Substitutions in a nanobody against a Bacteroidales DUF4248 protein

The starting design is a 123-residue nanobody that lies against a mostly helical face of its target, a DUF4248 domain-containing protein from Bacteroidales. The sequence used may be just one domain of that protein.

Target sequence: MENFKIRAYGIGELACCYFPDITVGAARRKLMYWISLQPDLVAALRASGFNGRVRSFLPVQVRLIVEALGEP

Starting nanobody: QVQLQESGGGLVQAGGSLRVSCAASGRTSGILMMAWFRQAPGKEREFLAAMSTGGIINYGDSVRGRFTISRDYAKNSVDLQLDGLRPEDTAVYYCAALLLLVVGRIRPLRFYWGQGTQVTVSS

In silico complex, binder last:
Amino acid sequence: MENFKIRAYGIGELACCYFPDITVGAARRKLMYWISLQPDLVAALRASGFNGRVRSFLPVQVRLIVEALGEP
Amino acid sequence: QVQLQESGGGLVQAGGSLRVSCAASGRTSGILMMAWFRQAPGKEREFLAAMSTGGIINYGDSVRGRFTISRDYAKNSVDLQLDGLRPEDTAVYYCAALLLLVVGRIRPLRFYWGQGTQVTVSS
Repeated sequence: MENFKIRAYGIGELACCYFPDITVGAARRKLMYWISLQPDLVAALRASGFNGRVRSFLPVQVRLIVEALGEP
Repeated sequence: QVQLQESGGGLVQAGGSLRVSCAASGRTSGILMMAWFRQAPGKEREFLAAMSTGGIINYGDSVRGRFTISRDYAKNSVDLQLDGLRPEDTAVYYCAALLLLVVGRIRPLRFYWGQGTQVTVSS
């Protein structure tokens, strides 16, 4: 399905939306790298509850990512 | 636009306490979350605490148990109570707000920063 929706996503799930042609592990690393390049995005994700231990993004976190990186 | 005004910083002895406050003014109806960060010279900005409009609270790892975030709903302000202060807590403390903006037919999110308030802890 082609239309991207703002909702909760698993980290790998969202990463595969951005990078569908590589492994889930590689997609996760690449997405996290892209996020790391934007200090304000990192700050906003941390403030909304994201840390190194969570396995998914909340809907608000997905919106933050999409606002910064564009829709997949 | 929104304006964020921090206050309550200053000089305090180790072991002491301070309360820093962040008041928001301007177009505040779109604020979804308010947060506190700090930055010491030569270091990266560090997340301390945040509170959503729904009352969900998140704390940074390094300040768990020492800092307490609270909200004054009438003033659209959030305060951070800083207890058990140590010299390594010396930093500029920044308020930030996550806003839902309305720009025509789209609703982007923006993270806005205050100017900061200095907290200095002497030994």

Residues are numbered sequentially along each chain, not by an antibody scheme. Every structure, and every gain, loss or tie described here, is a computational estimate and not a measurement.

The nanobody engages two helical stretches. On the first, its CDR1 residue Met33 rests against the target's Ala47 and Ser48. In CDR2, Ala50 meets target Ala47, and Asn58 hydrogen bonds to that alanine's backbone. Phe111 of CDR3 covers target Ala43 and Ala44. The framework also takes part, with Phe37 against target Ala43, Phe47 against Arg46 and Ala47, and Trp113 hydrogen bonded to Asp40.

On the second stretch, CDR3 places Leu98 against target Leu64, and Leu109 against Arg63, Leu64 and Glu67. The backbones of nanobody Arg107 and Leu109 hydrogen bond to target Arg63 and Glu67, respectively. Each round modifies the best design so far, called the incumbent, and is compared with it.

In the first round, A35S is predicted to weaken binding. The nanobody's Ala35, in CDR1, only grazes target Ala47, and with serine there the complex can no longer be modelled reliably. The added hydroxyl may be poorly accommodated in a nonpolar spot, though such a faint original contact offers little explanation. The starting design remains the incumbent.

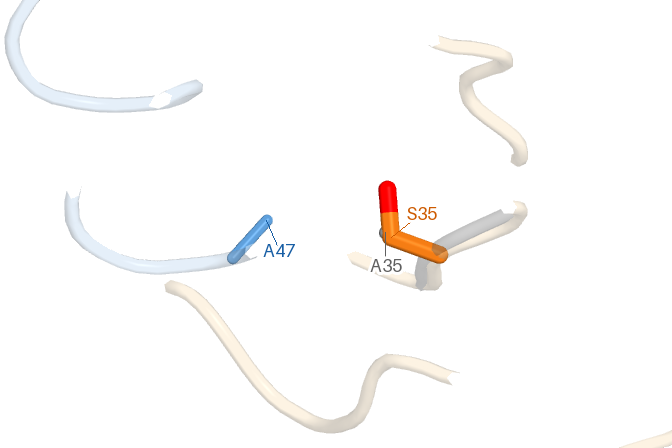
A35S laid onto the earlier pose beside target Ala47, with the old side chain gray, the new one orange and target residues blue. The close-ups each come from a single predicted structure, whose polar contacts are dashed; the text counts only contacts that most of the models share.

Swapped into the incumbent, A50K impairs predicted binding. The CDR2 alanine sits directly against target Ala47, whereas the lysine variant finds no dependable placement. A close fit between methyl groups probably leaves no room for a long, charged side chain, and Ala50 stays.

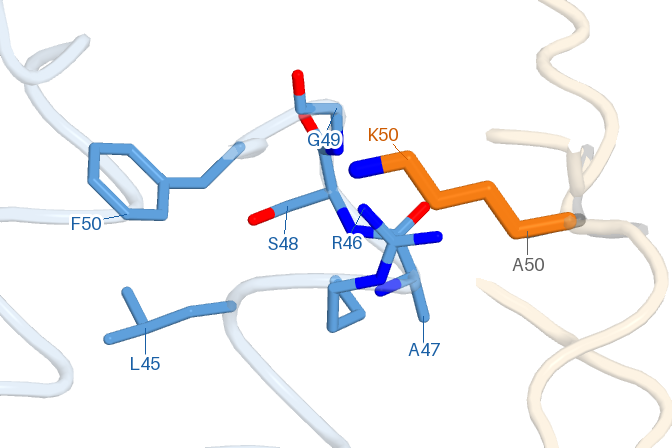
A50K laid onto the earlier pose, with target residues Leu45 through Phe50.

In this binder, R110V+F111W reduces modelled binding. Of these CDR3 residues, Arg110 has no lasting contact with the target, while Phe111 covers target Ala43 and Ala44. The variant's position is too uncertain to reveal new contacts. Either the lost charge or the larger ring could be responsible, and the pair is discarded.

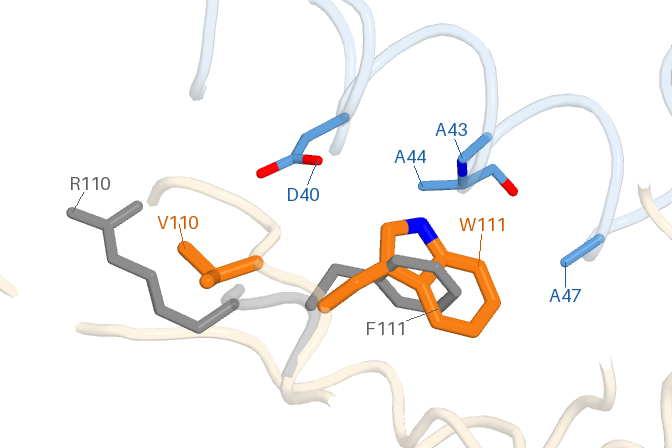
R110V+F111W laid onto the earlier pose, with target Asp40, Ala43, Ala44 and Ala47.

Our screen predicts that A35R weakens binding. Arginine replaces the alanine that brushes target Ala47, and no trustworthy complex emerges. Since a small polar residue and a large charged one both fare worse, the site seems to prefer a compact nonpolar side chain. Ala35 is retained.

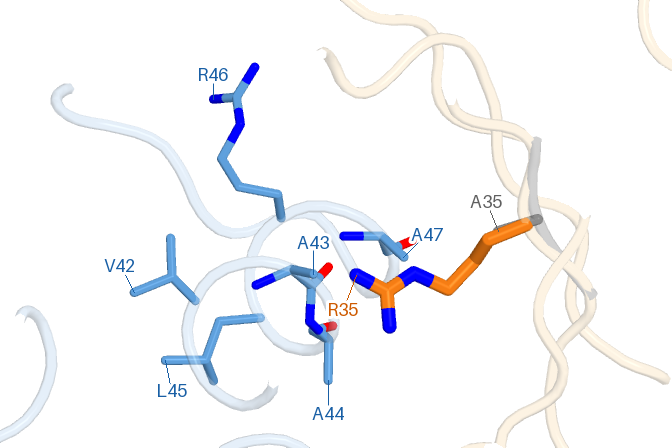
A35R laid onto the earlier pose, with target residues Val42 through Ala47.

Introduced into the incumbent, L109R+F111H is expected to impair binding. The original CDR3 residues span both helical stretches, with Leu109 on target Arg63, Leu64 and Glu67, and Phe111 on Ala43 and Ala44. The variant cannot be placed with confidence. Making both residues polar plausibly sacrifices nonpolar packing, but their effects cannot be separated, and neither is kept.

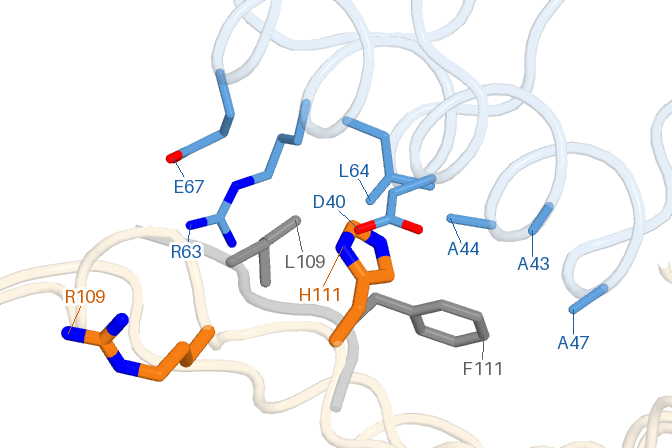
L109R+F111H laid onto the earlier pose, with target residues including Ala43, Ala44, Arg63, Leu64 and Glu67.

In this nanobody, L109Y reduces predicted binding. Leucine fits against target Leu64 and the neighboring Arg63 and Glu67, while tyrosine leaves the binding arrangement unresolved. A long, flat ring with a polar tip may not fit where the branched aliphatic chain does. The starting design is still the incumbent.

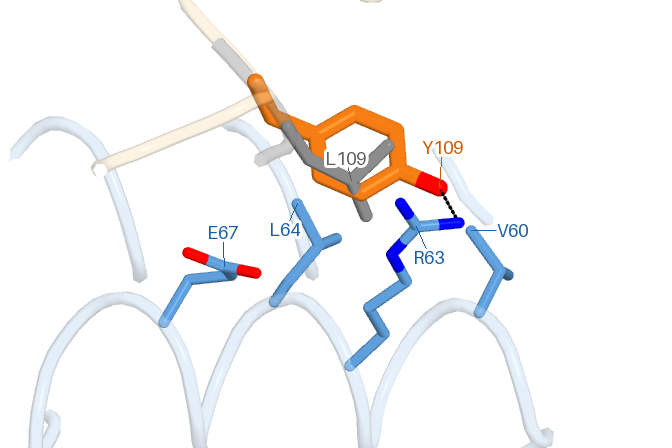
L109Y with target Val60, Arg63, Leu64 and Glu67.

In our computational screen, I56Y is predicted to strengthen binding greatly. Ile56 in CDR2 makes no consistent contact, but tyrosine lies against target Ser48, Leu58 and Val60 and hydrogen bonds to the Ser48 backbone. Its ring suits the nonpolar side chains, and its hydroxyl offers a partner for exposed backbone.

The nanobody also shifts. Its Leu32 now reaches target Leu64 and Glu67, its Met33 moves from target Ala47 and Ser48 to Ala44, and its Phe37 leaves Ala43. The gain may therefore owe as much to the new seating as to the tyrosine's own contacts. The I56Y variant becomes the incumbent.

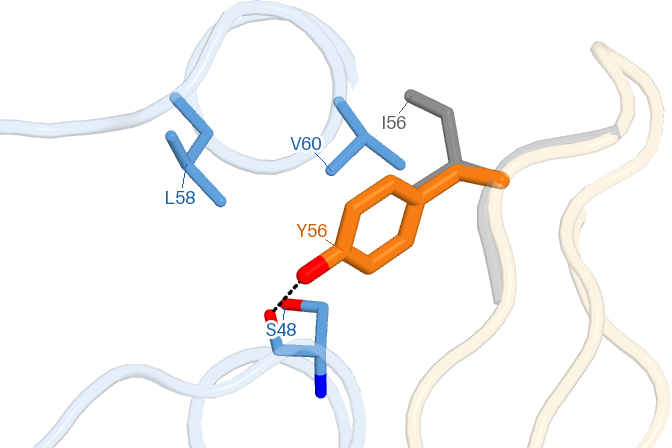
I56Y with target Ser48, Leu58 and Val60, the old binder laid onto the new pose.

Swapped into that incumbent, L32H sharply impairs predicted binding. The CDR1 leucine rests on target Leu64 and Glu67, but histidine gives up both and merely brushes Val60. Nanobody Met33 regains target Ala47 without making up the loss. A polar ring appears to be a poor replacement for leucine against leucine, so Leu32 stays.

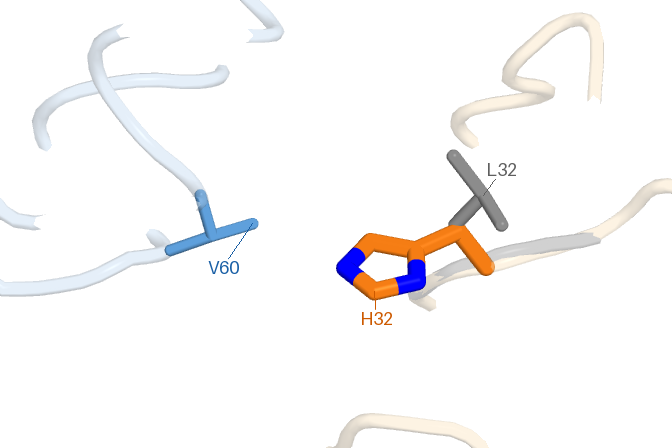
L32H with target Val60, the old binder laid onto the new pose.

In this binder, N58Q greatly reduces modelled binding. The nanobody's Asn58 nestles against target Ala47 and Ser48 and hydrogen bonds to the Ala47 backbone. With glutamine, no reliable arrangement is found. The amide is the same but sits one methylene farther out, which suggests that reach matters at this site. Asparagine is retained.

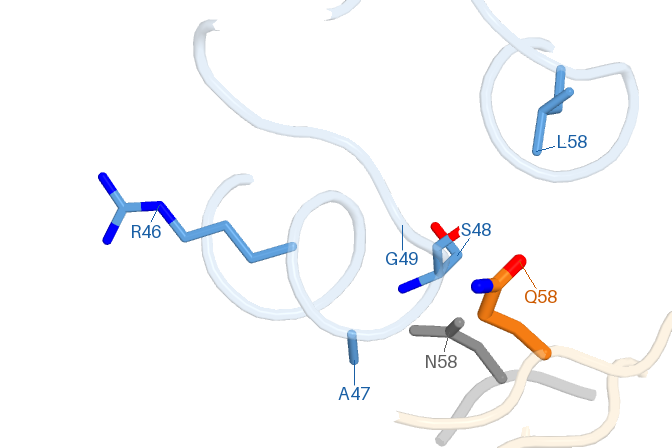
N58Q with target Arg46, Ala47, Ser48, Gly49 and Leu58.

The computation indicates that L100P+R110K strengthens binding. Both CDR3 positions are peripheral before and after, with residue 100 skimming target Glu67 and residue 110 skimming Asp40. The visible change is at nanobody Leu109, which leaves target Leu41 and settles against Leu64 and Glu67. Proline may restrict the loop to a helpful shape while lysine preserves the positive charge, but neither can be credited alone. Both join I56Y in the incumbent.

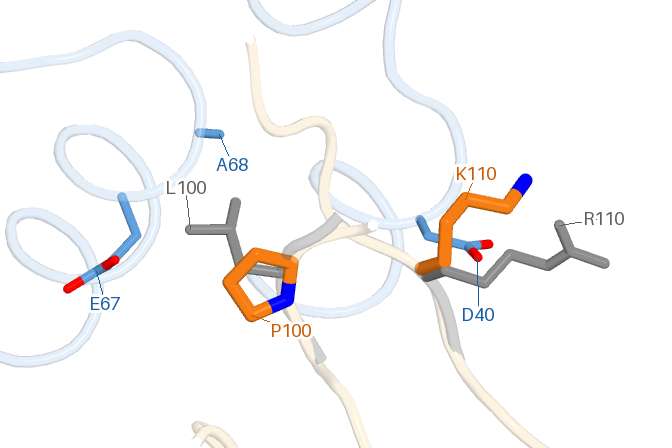
L100P+R110K with target Asp40, Glu67 and Ala68.

Placed in the incumbent, M33A is expected to impair binding severely. Met33 of CDR1 lies on target Ala44, and trimming it to alanine leaves no credible model of the complex. A target surface made of small residues probably needs the binder to supply the bulk that fills the space between them. Met33 stays.

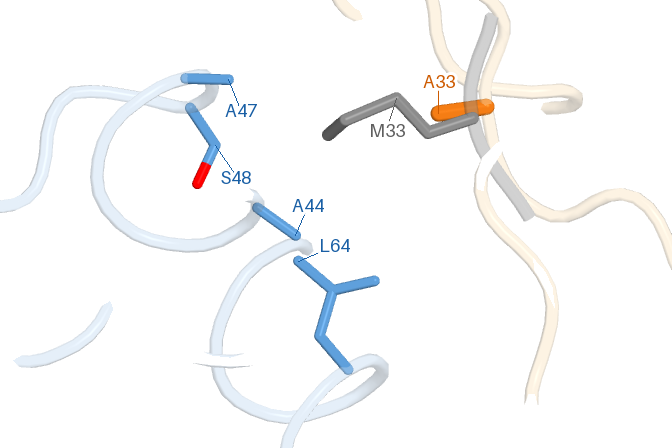
M33A laid onto the earlier pose, with target Ala44, Ala47, Ser48 and Leu64.

In this nanobody, L98F+F111H reduces predicted binding by a wide margin. In CDR3, Leu98 touches target Ala44, and phenylalanine extends that contact to Ala43. Phe111 covers target Asp40, Ala43 and Ala44 and hydrogen bonds to Asp40 through its backbone. Histidine still touches and hydrogen bonds to Asp40 but leaves both alanines.

Elsewhere, nanobody Met33 gains target Ala47 and Ser48, and nanobody Ser52 gains Val60, while Leu109 loses target Leu64, Glu67 and Ala68. The pair seems to pull CDR3 away from the second helix, a cost that the new contacts do not repay. Neither substitution is carried forward.

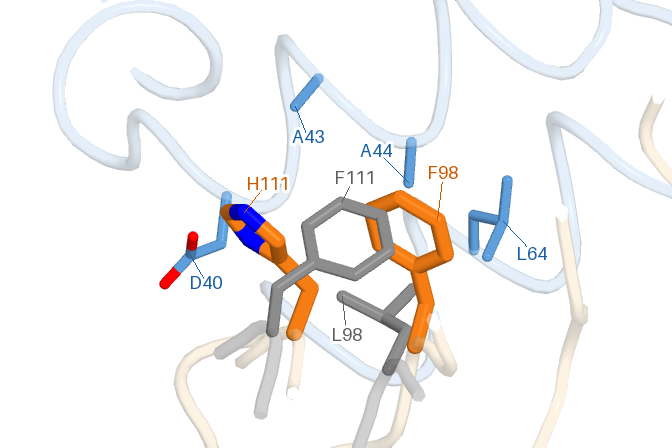
L98F+F111H with target Asp40, Ala43, Ala44 and Leu64.

In our screen, F111W is predicted to leave binding about unchanged. Tryptophan keeps the contacts with target Asp40 and Ala44 and adds a hydrogen bond to the Asp40 backbone, but gives up Ala43. Nanobody Leu109 trades target Leu64 for Leu41, and Met33 loses Ala44. The gains and losses apparently cancel, and the incumbent keeps Phe111. This tolerance hints that R110V mattered in the earlier pairing, although the background was different then.

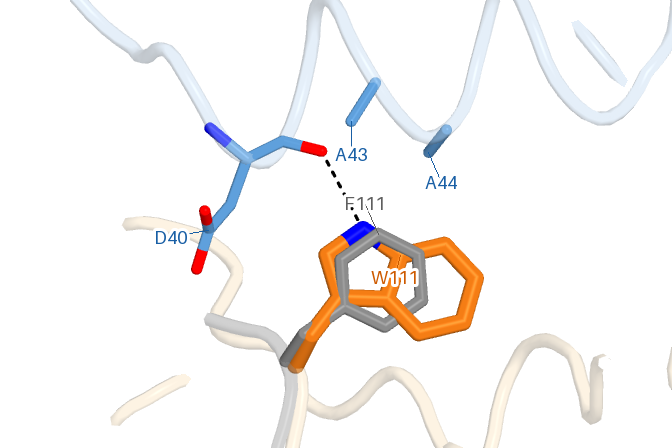
F111W with target Asp40, Ala43 and Ala44.

Swapped into the incumbent, M33L+F111N heavily impairs modelled binding. Nanobody Met33 and Phe111 both bear on target Ala44, and the variant has no well-defined position on the target. A shorter, branched chain and a small polar amide may together leave the alanine patch poorly covered. Their shares of the loss are unknown, and the incumbent stands.

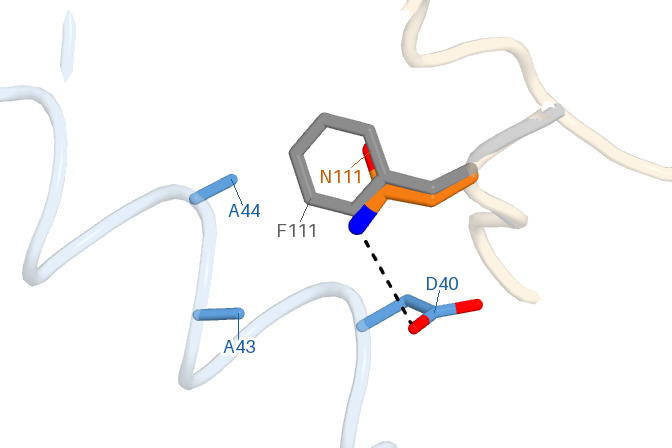
The F111N substitution with target Asp40, Ala43 and Ala44.

In this binder, P108F boosts predicted binding. Pro108 in CDR3 hardly reaches Gln38, in a target loop, whereas phenylalanine lies against it. The backbone of nanobody Arg107 gains a hydrogen bond to the same glutamine, and nanobody Met33 and Asn58 gain packing against target Ala47. The ring offers a broad surface for the glutamine, and removing proline may let the neighboring backbone adjust. P108F is added to the incumbent.

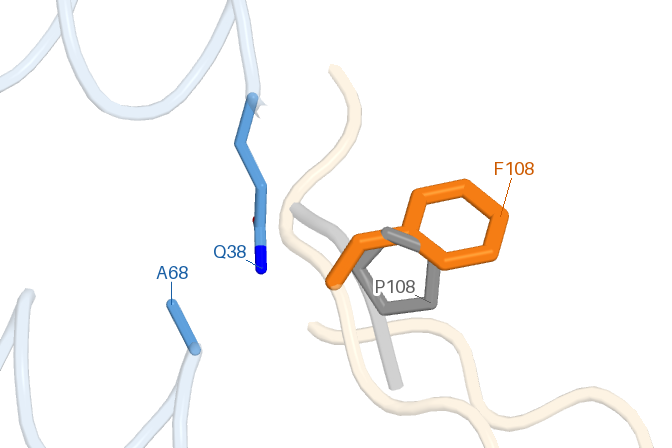
P108F with target Gln38 and Ala68.

Tested on this new background, F111W is predicted to make little difference to binding. Tryptophan again exchanges contact with target Ala43 for a hydrogen bond to the Asp40 backbone. Nanobody Leu109 gains target Leu41, while Met33 loses Ala44 and Ala47. Either large aromatic seems to serve here, and Phe111 remains.

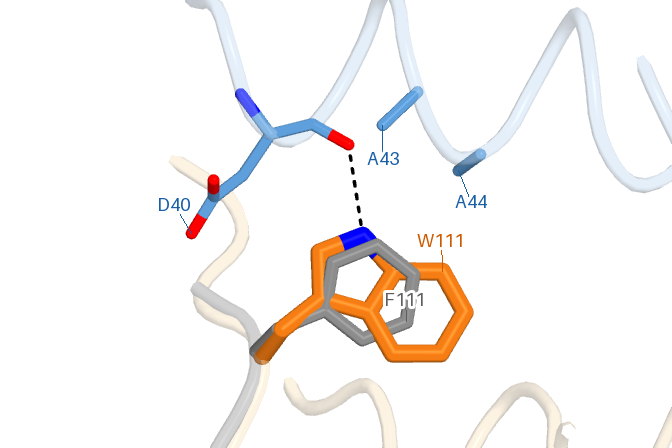
F111W in the P108F background, with target Asp40, Ala43 and Ala44.

Introduced into the incumbent, Y56S does not appreciably alter expected binding. Serine loses the tyrosine's hydrogen bond and its packing against target Ser48, Leu58 and Val60, keeping only a faint touch on Val60. The contacts do not explain this tie. Perhaps the earlier gain came from removing isoleucine, or the later substitutions now hold the nanobody in place without the ring. With no improvement, Tyr56 stays.

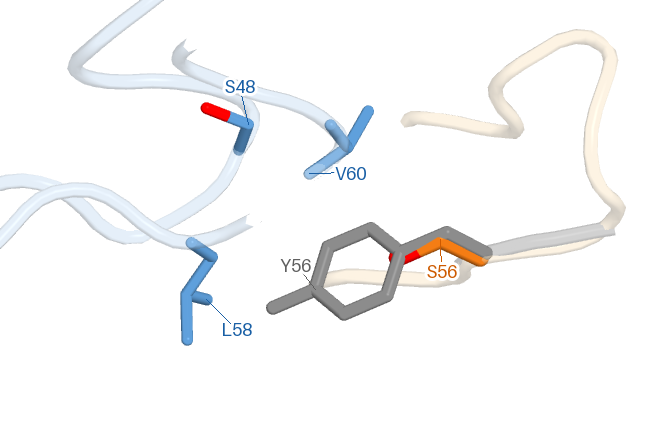
Y56S with target Ser48, Leu58 and Val60.

In this nanobody, T53S leaves predicted binding much the same. Thr53 in CDR2 only grazes target Arg63, and serine makes no persistent contact. Nanobody Met33 also loses target Ala47, at no evident cost. The threonine methyl probably contributes little at this edge of the interface, and the incumbent is unchanged.

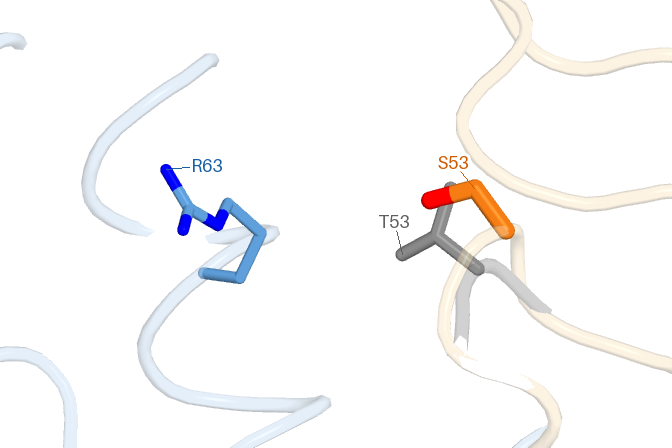
T53S with target Arg63.

The best design overall carries I56Y+L100P+P108F+R110K. It is predicted to bind far better than the starting nanobody, and its interface is modelled with confidence.

Final nanobody: QVQLQESGGGLVQAGGSLRVSCAASGRTSGILMMAWFRQAPGKEREFLAAMSTGGYINYGDSVRGRFTISRDYAKNSVDLQLDGLRPEDTAVYYCAALLPLVVGRIRFLKFYWGQGTQVTVSS

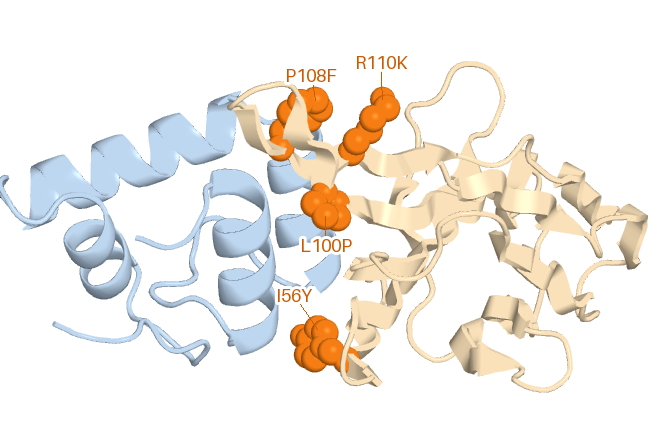
The whole final complex, with the target pale blue, the nanobody pale orange and the side chains that differ from the start as orange spheres.

Against this target, the predictions favor nonpolar cover over Ala43, Ala44 and Ala47, supplied by the nanobody's Met33, Phe47, Leu98 and a large aromatic at 111, either phenylalanine or tryptophan. They favor leucines at binder positions 32 and 109 against target Leu64 and Glu67, with binder Arg107 forming a salt bridge to Glu67. Polar contacts appear to need a precise fit, as with binder Asn58 on the target's Ala47 backbone and the CDR3 backbone on target Gln38 and Asp40.

Phenylalanine is preferred to proline at binder position 108, beside target Gln38, and Pro100 and Lys110 are supported as a pair. Tyrosine is favored over isoleucine at 56, although serine does about as well in the improved background, and 53 accepts threonine or serine.

The predictions argue against polar or charged replacements for the binder's alanines at 35 and 50, shrinking Met33, lengthening Asn58, and placing histidine at 32 or tyrosine at 109. Polar residues at 111 are also disfavored, though they were seen only alongside other substitutions.